User: Which surface of the PadR family transcriptional regulator from Actinoplanes does this nanobody cover?

Target: MLCVDTTQLLKGVLDLAVLAALRDEDGYGYDILRRLRAAGLQDVGDASVYGTLRRLFTGGFLNTYVVPSDEGPHRKYYALNAAGRAELDRNGKTWREFASTMNDLLGDRGIV

Starting binder: EVQLVESGGGLVQAGESLRLSCAASGSISGADSVGWYRQPPGKQREGVAAIFVDGDTWYAESVKGRFAISKANAKNTVYLQMNSLRPEDTAVYYCKVDRRGISYWGQGTQVTVSS

Computed backbone of the complex, before any changes:
Amino acid sequence: MLCVDTTQLLKGVLDLAVLAALRDEDGYGYDILRRLRAAGLQDVGDASVYGTLRRLFTGGFLNTYVVPSDEGPHRKYYALNAAGRAELDRNGKTWREFASTMNDLLGDRGIV
Amino acid sequence: EVQLVESGGGLVQAGESLRLSCAASGSISGADSVGWYRQPPGKQREGVAAIFVDGDTWYAESVKGRFAISKANAKNTVYLQMNSLRPEDTAVYYCKVDRRGISYWGQGTQVTVSS
């Protein structure tokens, strides 16, 4: 049985994961990190999430806005724009095809 | 836990400049935001400036064009350059770091601007 480090798998799909974490609700960096970890991506680090957010924002997939707070910090929120939603859909389809291919290769035989 | 220590406050005349520093006991490079707040005498605390993890900044309208926030991640230090100071800038200035949903405050440094 081969054991693949989840961190290496995540490097291939982190853009898609961050887009998915923003699908239904805007979030600031820590919100997104929490959503990814709650979904089971326990090895995701702060730097990876923030680097991905920067890449997606620079690429034109996200809008941002600042929410002031009387008691807490001012926070910068990220939201999918139309291009980001289209990218989520496109990459989601690509992922499903890749995942299907990998599942077919792995089969149900396990160890023989 | 992050401890914050502000420095650089003092008494200055209107039109002069001050530079505030906030030294952090831990890394600030991963913080969602680092910012400055101030509390004028007898008034509610208000946000002054913030710098976010991606390098973008925010300023209160009353200080735009006069104040500049920056950080030096290697030194775990955030700065506030305050130019063209006015008497209404008189306040205790606080550094704040937001990391992983937790806010850390400094003790504050007094800035007094006389006319």

Advisor: It covers a helical patch around target Y30, D46 and Y50, and neighbouring strands and loops carrying target V66, E71, R75 and K76. All structures and outcomes here are computed, with no experimental confirmation. Numbering is sequential along each chain, and mutations always belong to the binder. Each variant is built on and compared with the current lead, initially your starting sequence.

User: If we introduce G30P+D32S, should we expect improvement?

Advisor: No, expect a large decline. Binder G30 only grazes the target, but D32 rests against target Y28 and hydrogen-bonds to target Y50 and the Y30 backbone. Serine may be too short to fill that site, while proline could distort CDR1. The variant has no reliable pose to settle it.

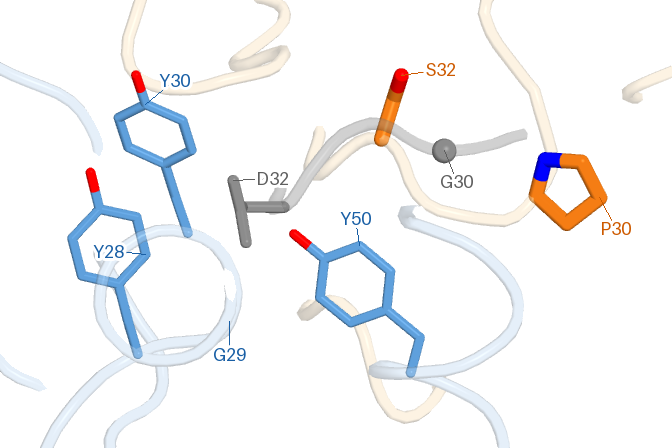
G30P+D32S is overlaid on the lead's pose, with old side chains gray, new ones orange, and target Y28, Y30 and Y50 blue. Here and below, any dashes link polar atoms that lie close in one sampled model; some don't hold up in repeat predictions, and the text doesn't count them.

User: True or false: D32P+S103K binds less tightly than the current lead.

Advisor: True, predicted binding is far weaker. Binder S103 merely brushes target G72 and P73, so suspicion falls on replacing the well-connected D32 with rigid proline. That is an inference, since the new contacts are uncertain.

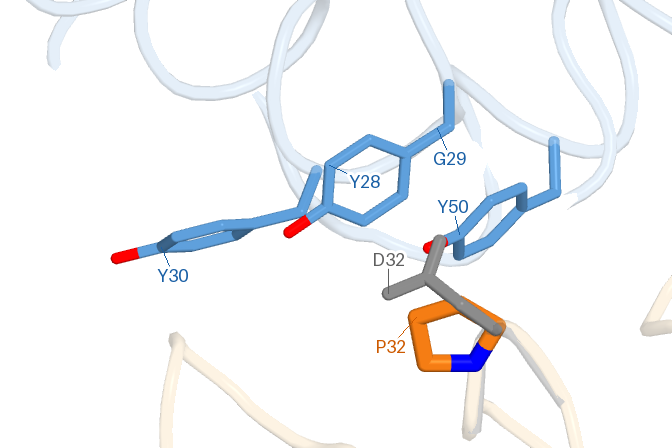
D32P is overlaid on the lead's pose beside target Y28, Y30 and Y50.

User: Would F52R+R100F be worth keeping?

Advisor: No, modelled binding falls sharply, and no dependable pose emerges. Binder F52 lies against target V66, R75 and K76, where arginine would meet like charges. Binder R100 forms a salt bridge with target D46, which phenylalanine cannot do. Either mutation could be responsible.

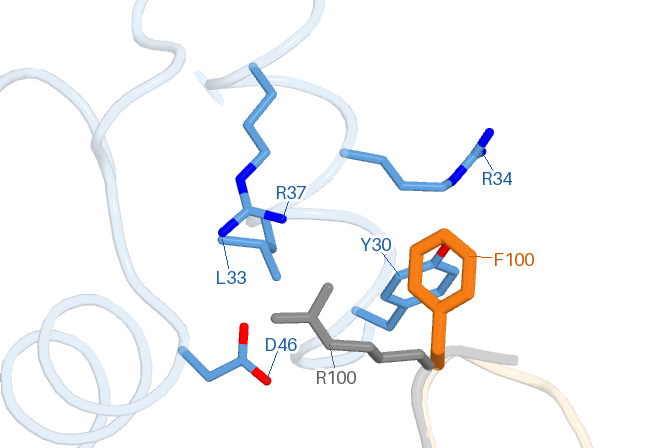
R100F is superimposed on the lead's pose near target Y30, R37 and D46.

User: After D56L+S103I, does the binder attach better?

Advisor: No, it is predicted to attach less well. Binder D56 pairs with target K76, and leucine removes that charge, while isoleucine adds bulk at the interface's edge. Losing the salt bridge is a plausible cause, though the variant's placement is unclear.

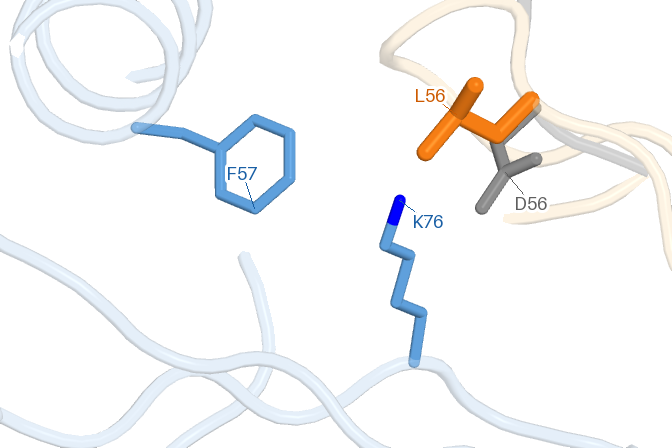
D56L is shown with target F57 and K76.

User: Is the binder worse after S33A+G101D?

Advisor: Yes, it is expected to bind worse. Alanine cannot keep binder S33's hydrogen bond to the target H74 backbone. Aspartate adds a side chain where binder G101 skims target Y28, Y30 and R75. Without a trustworthy pose, the two effects are hard to separate.

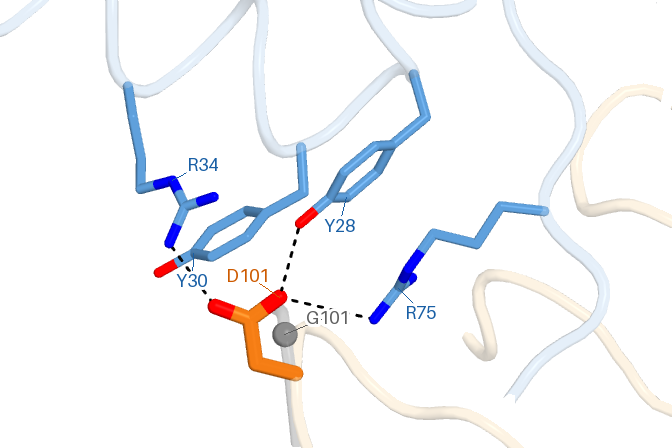
G101D appears beside target Y28, Y30, R34 and R75.

User: Should we expect a gain from D32N+D98E?

Advisor: No, expect no meaningful change, so the lead stays. Binder E98 preserves the contact with target P73 and the salt bridge to target R75. Binder N32 still leans on target Y28 but loses the aspartate's hydrogen bonds, suggesting those are dispensable here. Elsewhere, binder S33 loses its hydrogen bond, while binder D54 gains contact with target R54.

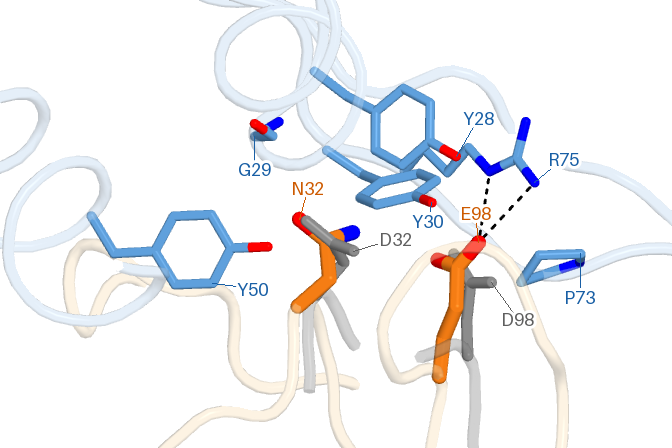
D32N+D98E is shown with target Y28, Y50, P73 and R75.

User: True or false: D56S+G101R loosens binding.

Advisor: True, computed binding is weaker. Serine gives up the charge pairing with target K76, and arginine brings bulk and positive charge close to target R75. Both look unsuited to this basic patch, although the geometry is unresolved.

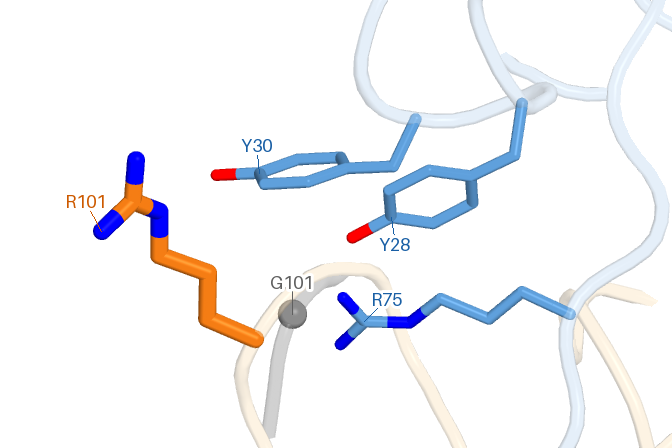
G101R is overlaid on the lead's pose near target Y28, Y30 and R75.

User: Is D56N+G101E worth adopting?

Advisor: No, predicted binding declines greatly, with no clear pose. Asparagine keeps aspartate's size but lacks the charge for target K76. Glutamate might seem to suit target R75, yet variants with either charge at binder 101 fare poorly, hinting at limited room.

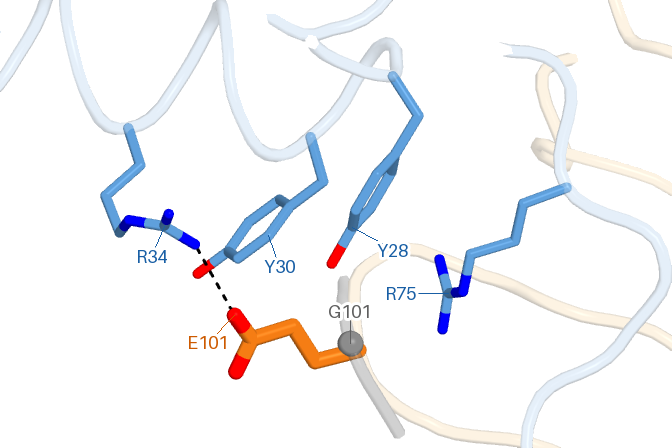
G101E appears with target Y28, Y30, R34 and R75.

User: Does G30D+D54N make the binder attach better?

Advisor: No, modelled attachment is about as before, and neither mutation is kept. Binder N54 loses the salt bridge to target K76 but touches both it and target Y78. Binder D30 sits near the like charge of target D46. New contacts, from binder D32 to target G29 and binder D56 to target F57, may offset those costs.

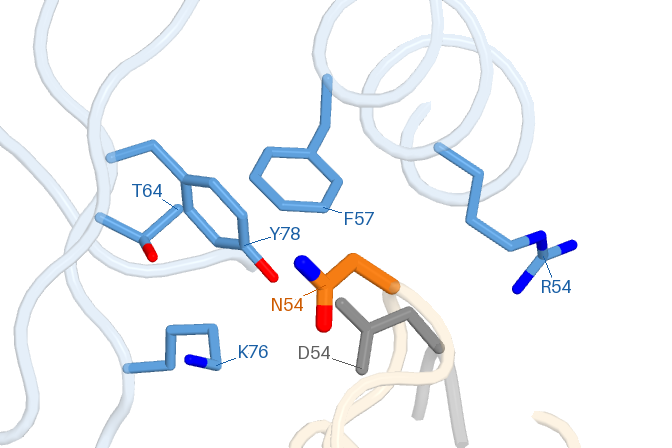
D54N is shown among target R54, F57, K76 and Y78.

User: Is D32I+D98Q a worse binder than the current lead?

Advisor: Yes, far worse in the prediction. Isoleucine puts a branched hydrocarbon in binder D32's partly polar site, and glutamine cannot reproduce binder D98's salt bridge to target R75. Either could matter, as the variant cannot be placed reliably.

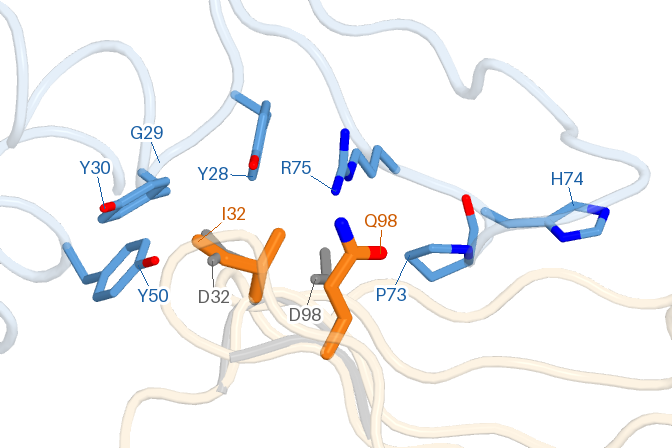
D32I+D98Q is superimposed on the lead's pose beside target Y28, Y50, P73 and R75.

User: If we introduce V53G+R99Y, should the binder improve?

Advisor: Yes, a large improvement is expected, and this becomes the current lead. Binder V53 presses on target Y50, whereas glycine hardly reaches it. Binder R99 has no stable partner, and tyrosine only grazes target D46. These contacts do not explain the gain. Perhaps removing the valine lets CDR2 settle more comfortably, but the tyrosine may also contribute.

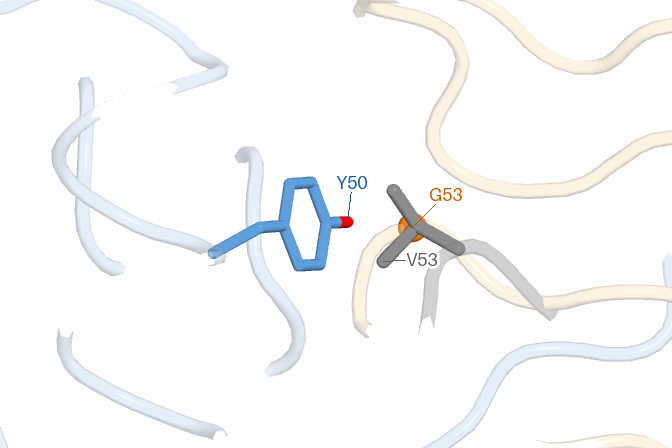
V53G is shown next to target Y50.

User: True or false: adding S33A+D54L weakens binding.

Advisor: False, predicted binding is tighter, and both mutations join the current lead. Binder D54 has a salt bridge to target K76 and hydrogen bonds to target R54 and Y78. Leucine instead nestles among target Y50, L53, R54, F57 and Y78, a largely hydrophobic pocket that plausibly prefers a nonpolar occupant. Binder A33 gives up the hydrogen bond to target H74, and its own effect is unknown.

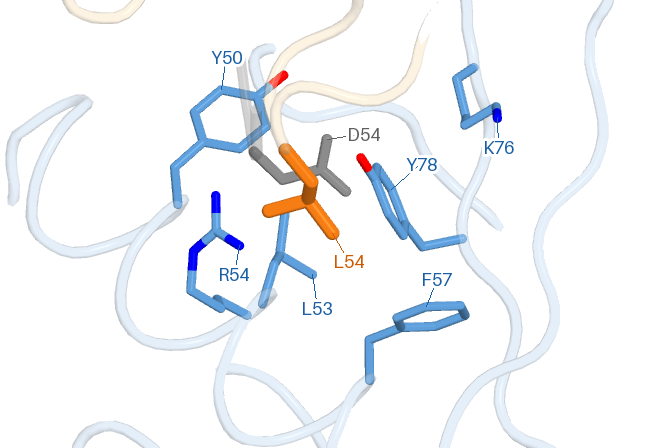
D54L appears among target Y50, L53, R54, F57 and Y78.

User: Would L54H+Y99R be worth keeping?

Advisor: No, computed binding drops steeply. Histidine gains a hydrogen bond to target Y78 but loses leucine's contact with target Y50. Arginine replaces the hydrogen bond that binder Y99 now makes to target D46 with a salt bridge. Meanwhile, binder F52 and D98 lose their hold on target R75, which may outweigh the new polar contacts.

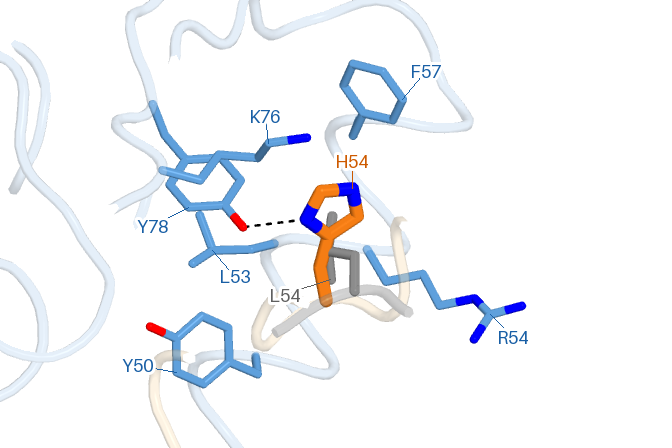
L54H is shown with target Y50, F57, K76 and Y78.

User: After W58V+G101Y, is attachment better?

Advisor: No, it is predicted to be much poorer. Binder W58 lies against target P73, and valine offers far less surface. Tyrosine at binder 101 could crowd target Y28, Y30 and R75. No convincing pose is available to check either idea.

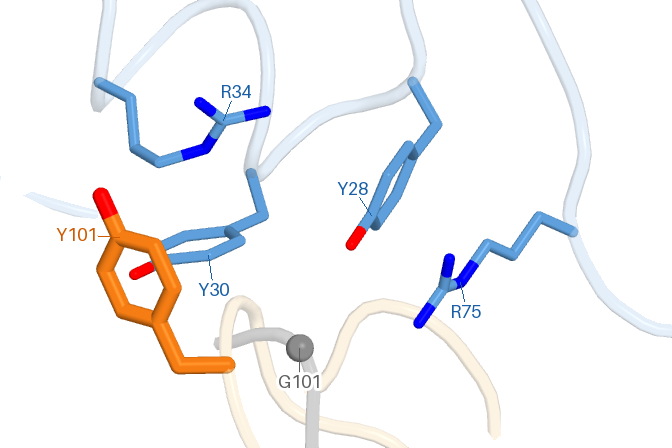
G101Y is overlaid on the lead's pose near target Y28, Y30 and R75.

User: Is the binder worse with G30D+R100Q?

Advisor: Yes, modelled binding is worse. Glutamine stays against target Y30 and avoids arginine's like-charge encounter with target R37, but its link to target D46 is a hydrogen bond instead of a salt bridge. Binder D30 also contacts target D46, so that acid loses a positive partner and gains a negative neighbour, a likely penalty.

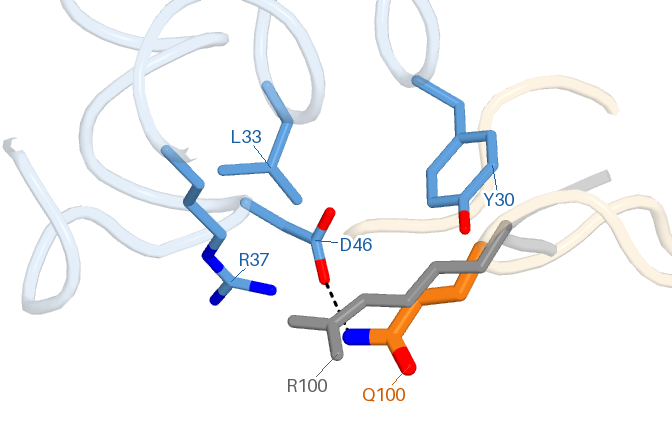
R100Q appears beside target Y30, L33, R37 and D46.

User: Should we expect D56Y+K96L to help?

Advisor: No, expect a large decline. Binder K96 now only brushes target H74, whereas binder D56 still pairs with target K76. Tyrosine removes that attraction, and leucine might disturb the base of CDR3, but the resulting arrangement is uncertain.

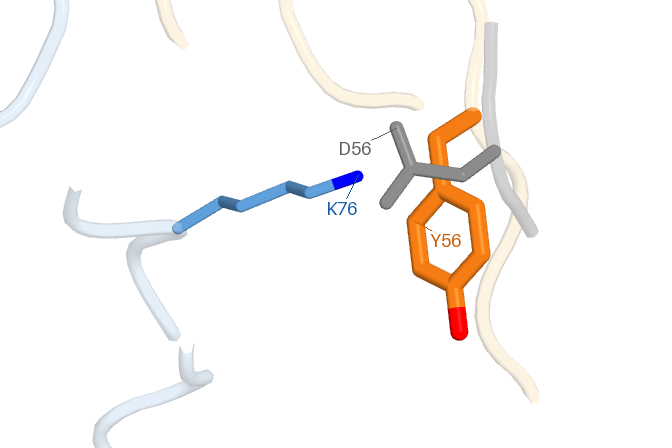
D56Y is shown with target K76.

User: True or false: A31S+G53I binds less tightly than the current lead.

Advisor: True, far less tightly by prediction. Binder 31 scarcely meets target Y50 either way. Isoleucine settles against target Y50 and Y78, while binder L54 loses contact with target Y50. Although CDR1 gains hydrogen bonds, bulk at binder 53 may keep the leucine from seating fully.

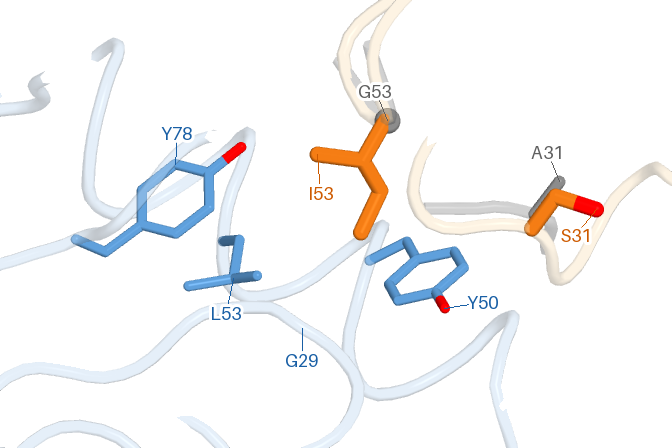
A31S+G53I appears with target G29, Y50, L53 and Y78.

User: Is D32G+F52Y worth adopting?

Advisor: No, expected binding is much weaker. Tyrosine retains phenylalanine's contacts with target V66, R75 and K76. Glycine loses the packing against target Y28 and the aspartate's hydrogen bonds, making it the likelier cause. Binder R45's packing against target E71 and binder Y99's hydrogen bond to target D46 also disappear.

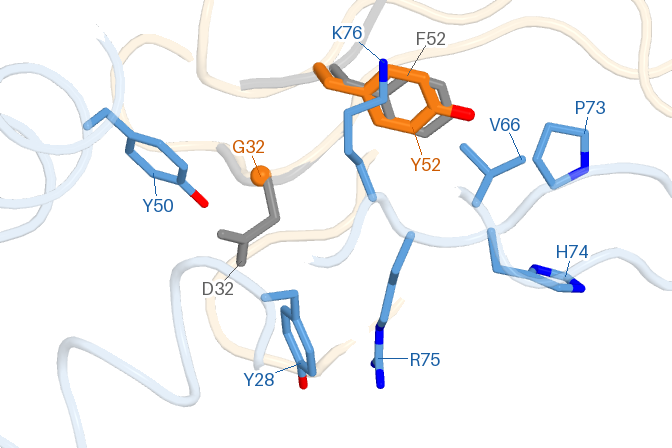
D32G+F52Y is shown with target Y28, Y50, V66, R75 and K76.

User: Does the binder attach better after G53Y+G101V?

Advisor: No, predicted attachment is far worse. Both glycines lie close to target tyrosines, binder 53 by target Y50 and binder 101 by target Y28 and Y30. Larger residues may obstruct that approach or strain the loops, though no firm pose shows which.

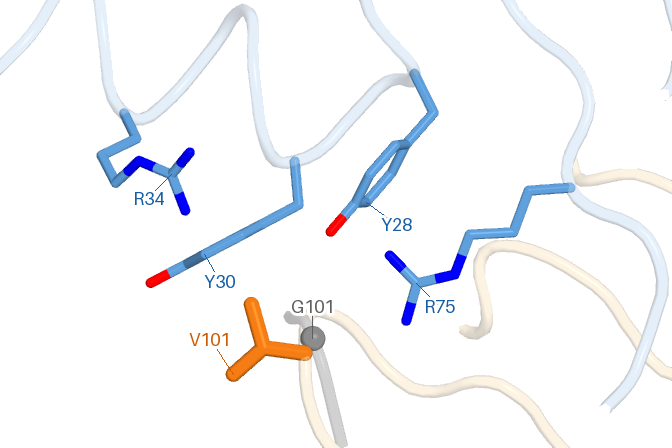
G101V is superimposed on the lead's pose beside target Y28, Y30 and R75.

User: Which design is best overall?

Advisor: The one carrying S33A+V53G+D54L+R99Y. It is predicted to bind far better than the start, with a confidently modelled interface.

Final binder: EVQLVESGGGLVQAGESLRLSCAASGSISGADAVGWYRQPPGKQREGVAAIFGLGDTWYAESVKGRFAISKANAKNTVYLQMNSLRPEDTAVYYCKVDYRGISYWGQGTQVTVSS

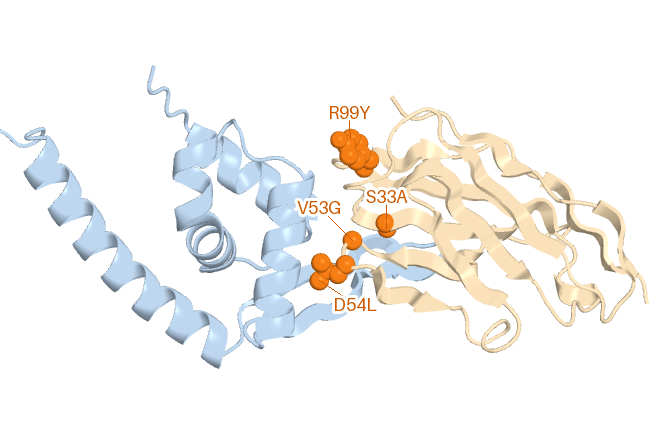
The final complex shows the target in pale blue and the binder in pale orange, with side chains that differ from the start as orange spheres.

User: What does this target want from a binder?

Advisor: Because the mutations come in pairs, individual preferences are inferences. In CDR2, the predictions favor leucine at 54 for the pocket around target Y50, F57 and Y78, with glycine beside it at 53. They also favor an aromatic residue at binder 52 and an acid at 56 facing target K76.

In CDR1, they favor aspartate at 32 against target Y28, with asparagine apparently tolerated. In CDR3, they favor an acid at 98 for target R75, tyrosine at 99 and arginine at 100 for target D46, and glycine at 101. Binder W58 covers target P73, while framework Y37, R45 and G47 engage target E71, though no variant tests those framework positions.

The predictions argue against adding bulk at binder 53 or 101, removing the charges at 56, 98 or 100, and placing tiny, rigid or hydrophobic residues at 32.